# A minibinder against 5-formyltetrahydrofolate cyclo-ligase

A surface that mixes acids, bases and exposed hydrophobic groups is awkward to recognize. A side chain that complements one residue may repel its neighbor, and any buried polar group must make up for the water it loses. The site considered here, on 5-formyltetrahydrofolate cyclo-ligase from Bacteroidota, poses this problem across several loops and adjoining helices.

Target sequence: MNTTDEKKKELRKTIRQLKQILTPEASETESKTVFNLVESLDEFKAAKCIMVYWAMKDELPTRKFIEKWFHKKQIILPSVDGNKLRLKEFKGTDTLHQGDLYAIPEPIGPDFETPETIDLIIVPGVAFDPNNNRMGRGKAYYDELLSHLKCFRIGVGFRCQLIDEVPTDVHDIKMNIVVAGEVKTGVIYDAH

The starting binder has 94 residues: QDDSDGDDDEEDDRNEKRIARQLQALVAEILEEEGLDDRVRFAIRFDYVDKNDDGSKTFFFNVDVLVNNEIIGYMNFEFNSDGEILESIIDLPQ

The predicted pose of the binder on its target:
């Protein structure tokens, strides 16, 4: 029987290979489909403050979604700071900067210091399953952040990232819903 | 019981950081050789490290190549613990 780590290794390899087949056009089409579904949710329509990641090439694109909504909703971007996430408000693509040449772009300005006001988080991952489990990258940034927040969590990804069963650890945080390509999972609500 | 897990994690972190610095120099060289504009930026993301059956490790990195925060290219690299390239994908405009 494979260990959880061995299952995660095989899954990372499989997902990486499946994502390499995606053309830029297919990637953008899946993003449009995912965010059309996200935007149809009552939780999204009601949300005033949304955290969403600034996508790199191998992630479900988010940049058009961010540009569409930052004038109408407060958009918070995460940035990696050592072993944790820092939060900053997005005020436009022309306000992103890189501290060093190779750094991931982040908003200019002070840290966002009221994370309890976040209504909804768009969460990336390596893989998701129909039970709303999420497998993140190796450095558990989102699991740590989410363990301290009570907001509606939407896992997003390409269709190939929705698999039958994600290997999970005790401290993994479930999504309230997963939207992967054209597929939307059942909603799980937090207990009171 | 694996009594070396803590030491492996710290060594992996050191190797990751060393390889990341090596990679930033390599990417800068690749972009210069391709004649790309000095407004070009890049973002490096470490993904994870996998332990292979023989005990060796593979470190995975992704690179976005940016102009005005727009992705114009992409690279993917796999390294061993010594920082030698095992595999690479380079997808740049031209």
């Amino acid at each position: 029987m494979n260990t959880t780590d061995e299952k995660k290794k095989e899954l990372r390899k499989t997902i990486r290979q499946l994502k390499q087949i995606l053309t830029p056009e297919a990637s953008e089409t899946e993003s449009k489909t995912v965010f059309n579904l996200v935007e149809s949710l009552d939780e999204f329509k009601a949300a005033k403050c949304i955290m969403v990641y600034w996508a790199m090439k191998d992630e479900l694109p988010t940049r058009k979604f961010i540009e569409k909504w930052f004038h109408k909703k407060q958009i918070i971007l995460p940035s990696v700071d050592g072993n944790k996430l820092r939060l900053k408000e997005f005020k436009g693509t022309d306000t992103l900067h890189q501290g060093d040449l190779y750094a991931i772009p982040e908003p200019i300005g002070p840290d966002f210091e009221t994370p309890e006001t976040i209504d909804l988080i768009i969460v990336p991952g390596v893989a998701f399953d129909p039970n709303n489990n999420r497998m993140g990258r190796g450095k558990a940034y989102y699991d740590e952040l989410l363990s301290h927040l009570k907001c509606f969590r939407i896992g997003v990804g390409f269709r190939c990232q929705l698999i039958d069963e994600v290997p999970t650890d005790v401290h993994d945080i479930k999504m309230n819903i997963v939207v992967a390509g054209e597929v939307k999972t059942g909603v799980i609500y937090d207990a009171h | 019981q694996d009594d070396s897990d803590g030491d492996d994690d710290e060594e992996d972190d050191r190797n990751e950081k060393r390889i990341a610095r090596q990679l930033q120099a390599l990417v800068a060289e690749i972009l210069e050789e391709e004649g790309l504009d000095d407004r070009v930026r890049f973002a490096i993301r470490f993904d994870y490290v996998d332990k292979n059956d023989d005990g060796s490790k593979t470190f995975f990195f992704n690179v976005d190549v940016l102009v005005n925060n727009e992705i114009i290219g992409y690279m993917n690299f796999e390294f061993n613990s010594d920082g030698e390239i095992l595999e690479s994908i380079i997808d740049l405009p031209q």

All structures and effects described here are predicted, and none rests on measurement. Each design is made from the current lead, initially the starting binder, and compared with it. Mutations always refer to the binder.

## The third strand

Model output for E70D indicates essentially unaltered binding. The glutamate, on the binder's third strand, has no steady target contact, and the shorter aspartate only grazes target R63. The starting binder remains the current lead.

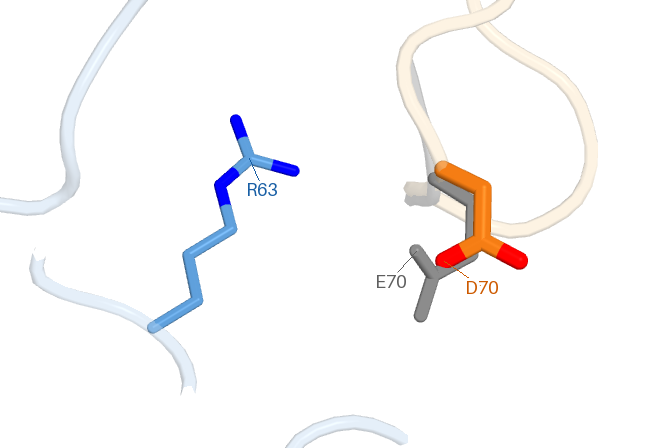
E70D beside target R63, with the old side chain in gray, the new one in orange and the target in blue. These views use one predicted model apiece and draw its polar contacts as dashes; the description keeps to bonds found in a majority of the models.

## The first strand and the helix

A43L is evaluated next, and the prediction is unfavorable. On the first strand, alanine rests against target I104. Leucine also reaches target M56 and P105, but binder I44 loses its packing against target Y102. The extra bulk may unseat the strand, and alanine stays.

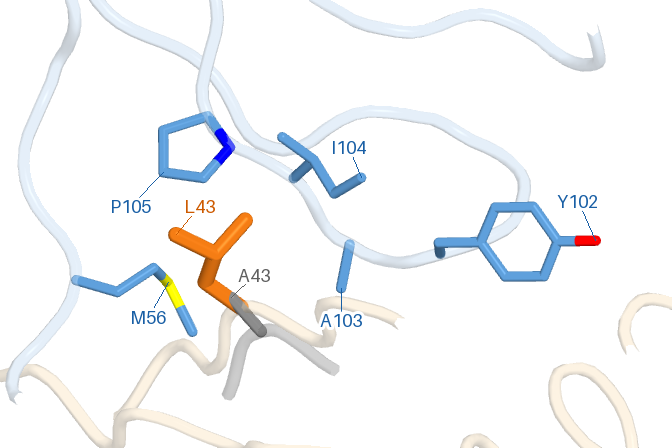
A43L among target M56, Y102, I104 and P105.

In the model, Q24Y seems not to matter for binding. The glutamine, on the binder's first helix, lies against target Y102, whereas tyrosine merely brushes target D100, L101 and A103. Binder E16 gains a hydrogen bond to target Y102, and binder K17 and A20 settle against target L101. These changes may offset one another, and the mutation is not kept.

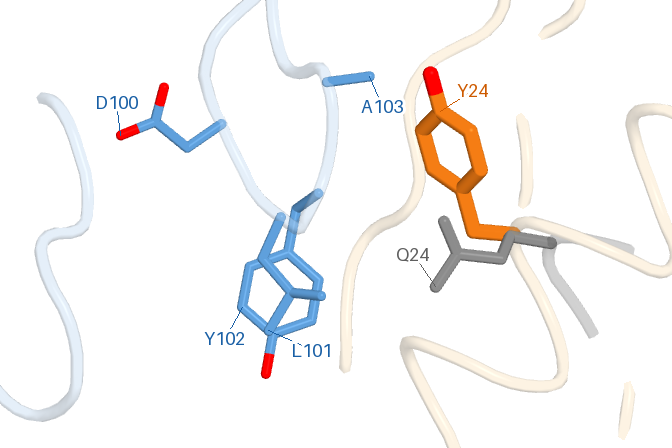
Q24Y near target D100, L101, Y102 and A103.

For A43M, the predicted outcome is a loss of affinity. Methionine extends beyond target I104 to W54, M56 and P105. Binder E16 and A20 gain contacts with target Y102 and L101, while binder N52 loses its hydrogen bond to target K9. Both a branched and a flexible replacement touch more of the target yet fare worse, which suggests limited room. Alanine is retained.

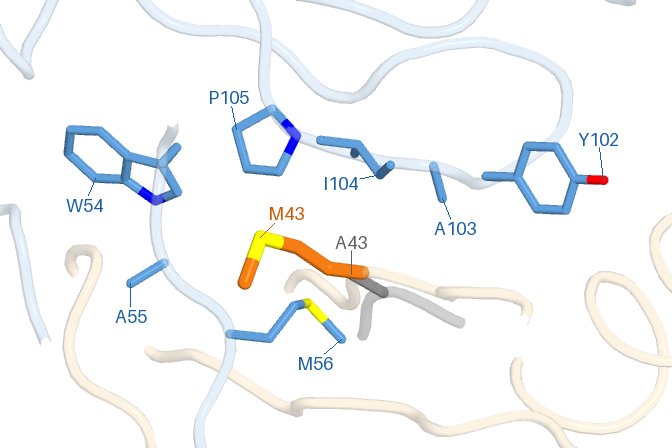
A43M among target W54, M56, I104 and P105.

## The second strand and the following loop

Scoring N69Y suggests better predicted binding. The loop asparagine forms a hydrogen bond with the backbone of target T93. Tyrosine bonds to the backbone of target L96 instead and lies against target L96 and P105, while the binder's backbone bond to target R63 persists. Covering these nonpolar groups with a ring plausibly explains the gain, and this design becomes the current lead.

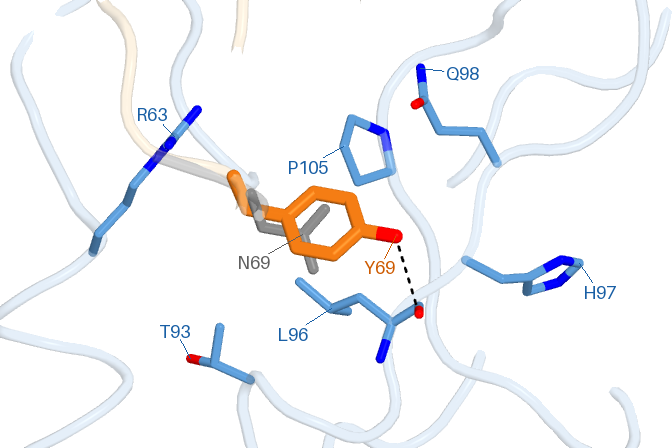
N69Y with target R63, T93, L96 and P105.

For D64Q, the model reports severely impaired binding. The aspartate, on the second strand, nestles against target M56 and K57 and forms a hydrogen bond with the latter's backbone. Glutamine keeps that bond but loses the packing against the lysine. Binder N62 also loses its bond to target D58, and binder I71 its contact with target M56, although binder Y69 now touches target T93. Either the added length or the loss of charge beside a lysine could be responsible. Aspartate stays.

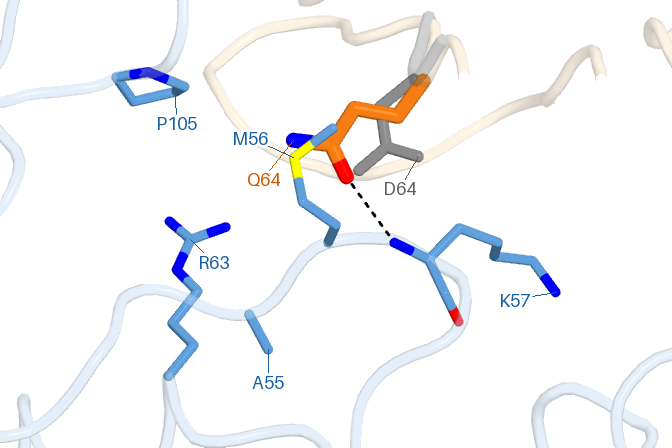
D64Q with target M56, K57 and R63.

The computed verdict on Y69G is unfavorable. Glycine preserves the backbone bond to target R63 but gives up the contacts with target L96 and P105. This supports a role for the side chain itself, though a more flexible loop may add to the cost. Tyrosine is retained.

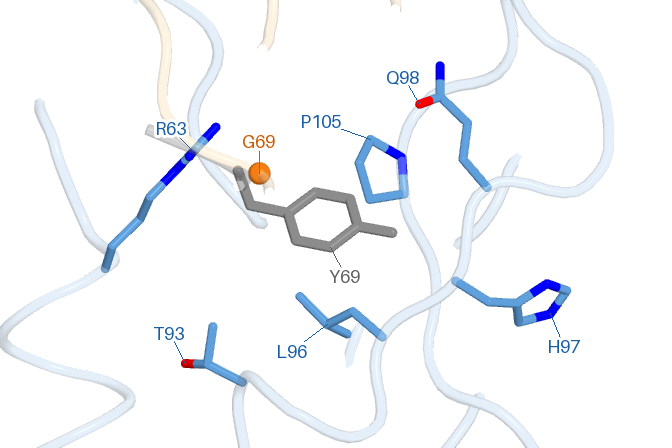
Y69G with target R63, L96 and P105.

## Charged and polar positions around the site

N52D appears to make little difference to predicted binding. At this first-strand position, a hydrogen bond to target K9 becomes a salt bridge. The stronger attraction may be cancelled by the cost of removing water from the charges, and the current lead stands.

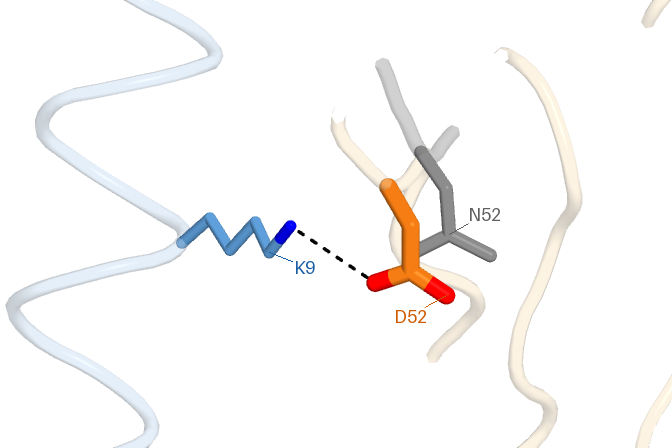
N52D beside target K9.

The predicted outcome of E70R is no change in affinity. Both side chains only skim target R63, and a new contact between binder R41 and target L101 brings no evident benefit. Position 70 tolerates both shortening and charge reversal, so it probably contributes little. Glutamate remains.

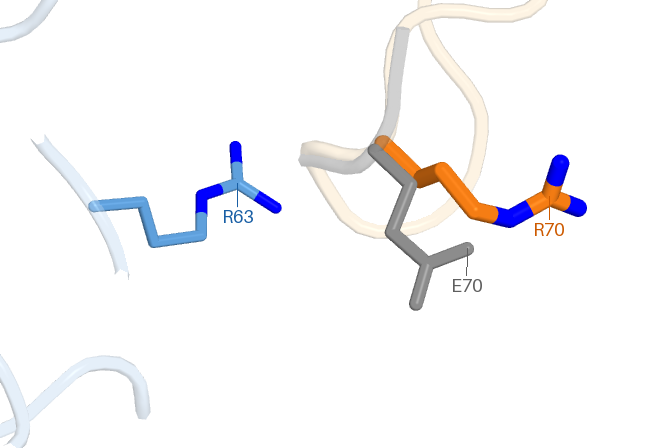
E70R beside target R63.

Calculation suggests unchanged binding for R45Q. The first-strand arginine touches target M56, I104 and R137 and forms salt bridges with target D58 and E59, but it also brings its positive charge close to that of target R137. Glutamine gives up the bridges and the I104 contact, keeps the other packing and forms a hydrogen bond with target R137. Lost attraction and relieved repulsion may balance, and the mutation is not carried forward.

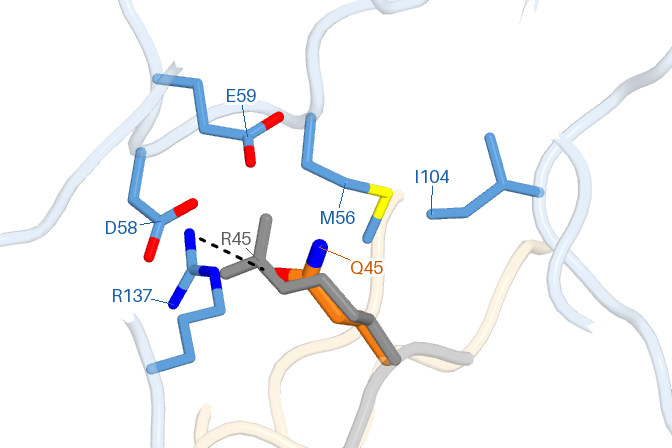
R45Q among target M56, D58, E59, I104 and R137.

Model output for Q24R shows binding much as before. Arginine preserves the helix's packing against target Y102 and adds a hydrogen bond to it. Such a bond may be worth little when water competes for it, and glutamine stays.

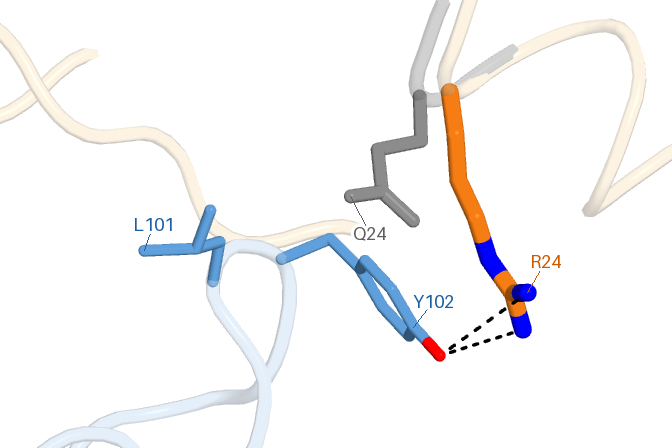
Q24R near target L101 and Y102.

## The first strand and the loop

R45L is evaluated, and the predicted effect is neutral. Leucine still rests against target M56 and R137, without arginine's salt bridges or repulsion. Its contact with target I104 is gone, as is that between binder I71 and target M56. Arginine, glutamine and leucine fare alike, so their shared packing may matter more than charge. The current lead keeps arginine.

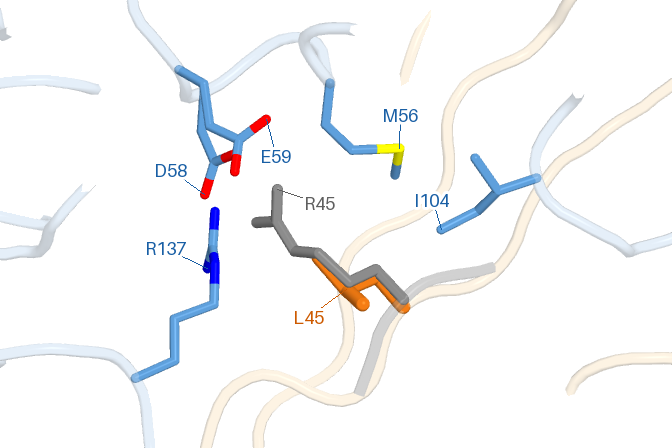
R45L among target M56, D58, E59, I104 and R137.

In the model, D47N seems to help binding. The first-strand aspartate forms a salt bridge with target R137 but sits close to the negative charge of target D58. Asparagine still leans on target R137, while losing the bridge and a backbone hydrogen bond to target G138. Binder Y48 gains contact with target R137, and binder K17 no longer lies close to the like charge of target K139. Relief of repulsion plausibly outweighs the lost bonds, and D47N joins N69Y in the current lead.

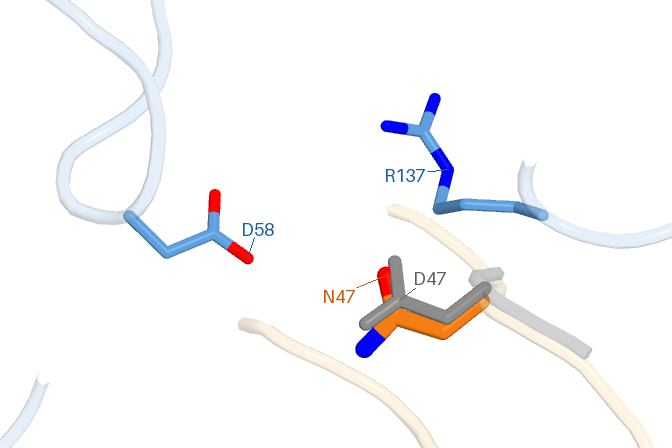
D47N with target D58 and R137.

For I44M/Y69F, the predicted outcome is a gain of affinity. On the first strand, methionine keeps the backbone hydrogen bond with target Y102 but loses isoleucine's packing against it. In the loop, phenylalanine lacks the hydroxyl and the bond to the backbone of target L96, and it contacts target H97 as well as L96 and P105. Binder R45 loses touch with target I104. The contacts do not clearly explain the gain, and neither mutation can be credited alone. Both enter the current lead.

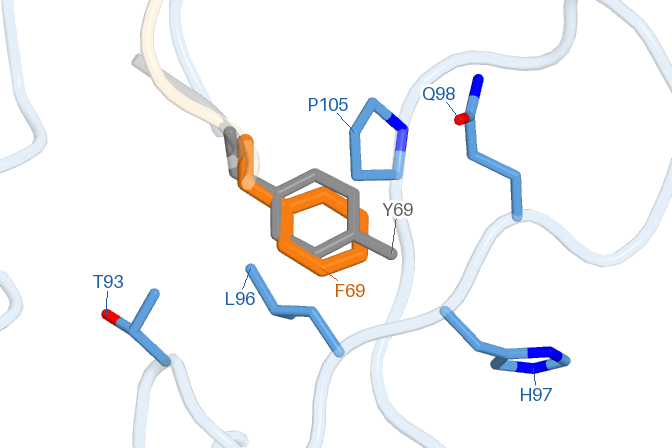
Y69F with target L96, H97 and P105.

Scoring R45L/N47E suggests far poorer predicted binding. Leucine again removes the salt bridges to target D58 and E59. Glutamate forms a bridge to target R137 but returns a negative charge to the vicinity of target D58, and binder Y48 loses its contact with target R137. Since R45L alone is neutral in an earlier lead, suspicion falls on the acid, perhaps made worse by the absence of a compensating arginine. This design cannot separate the two effects, and neither mutation is kept.

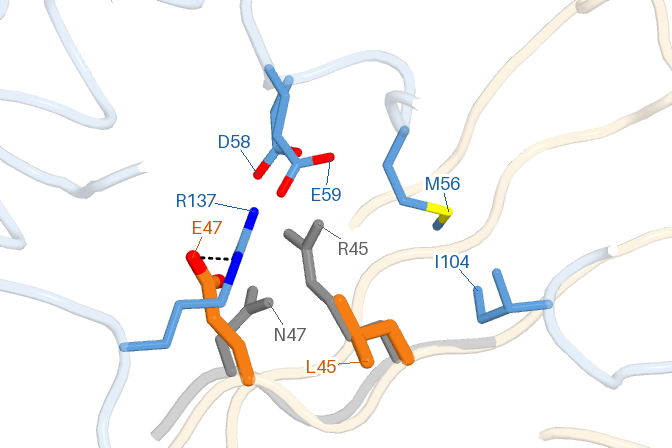
R45L/N47E among target M56, D58, E59 and R137.

Y48W appears not to affect modelled binding. The first-strand tyrosine lies against target R12 and R137 and forms a hydrogen bond with target R16. Tryptophan exchanges that bond for packing against the same arginine. Either ring seems to suit these flat, positively charged groups, and tyrosine stays.

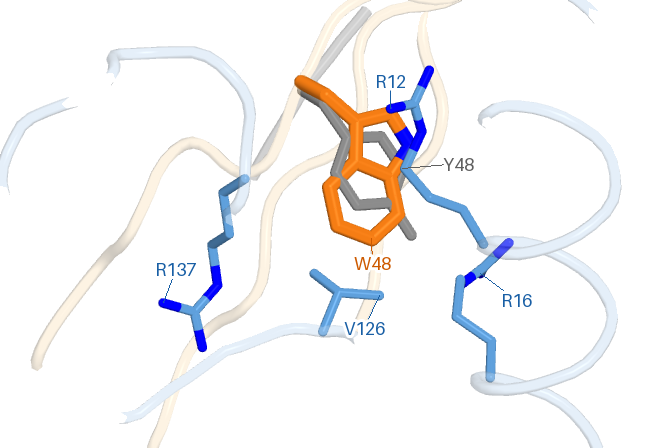
Y48W among target R12, R16 and R137.

## The interface as a whole

The best design carries I44M/D47N/N69F. It is predicted to bind far better than the starting binder, and its interface is modelled with confidence.

Final sequence: QDDSDGDDDEEDDRNEKRIARQLQALVAEILEEEGLDDRVRFAMRFNYVDKNDDGSKTFFFNVDVLVNFEIIGYMNFEFNSDGEILESIIDLPQ

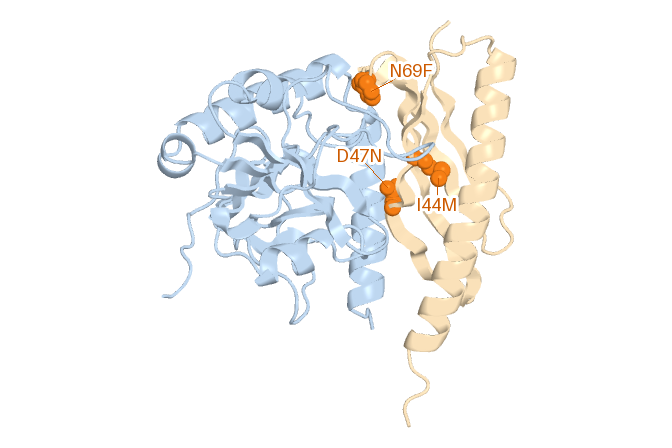
The final complex, with the target in pale blue, the binder in pale orange and the side chains that differ from the start as orange spheres.

The binder's first strand carries much of the modelled interface, from the backbone bonds of F42 and M44 with target Q98 and Y102 to the polar contacts of binder D50, K51 and N52 around target K9 and R12. Along it, the predictions favor a small alanine at 43 and a neutral amide at 47, and they accept either tyrosine or tryptophan at 48. Elsewhere they favor a short acid at binder position 64, beside target K57, and an aromatic ring at 69, over target L96 and P105. Phenylalanine there, together with methionine at 44, fares best.

Binder positions 24, 45, 52 and 70 tolerate the single mutations tried without benefiting. The predictions argue against bulk at 43, glutamine at 64, glycine at 69 and an acid at 47, where a salt bridge to target R137 comes with a like charge nearby in target D58.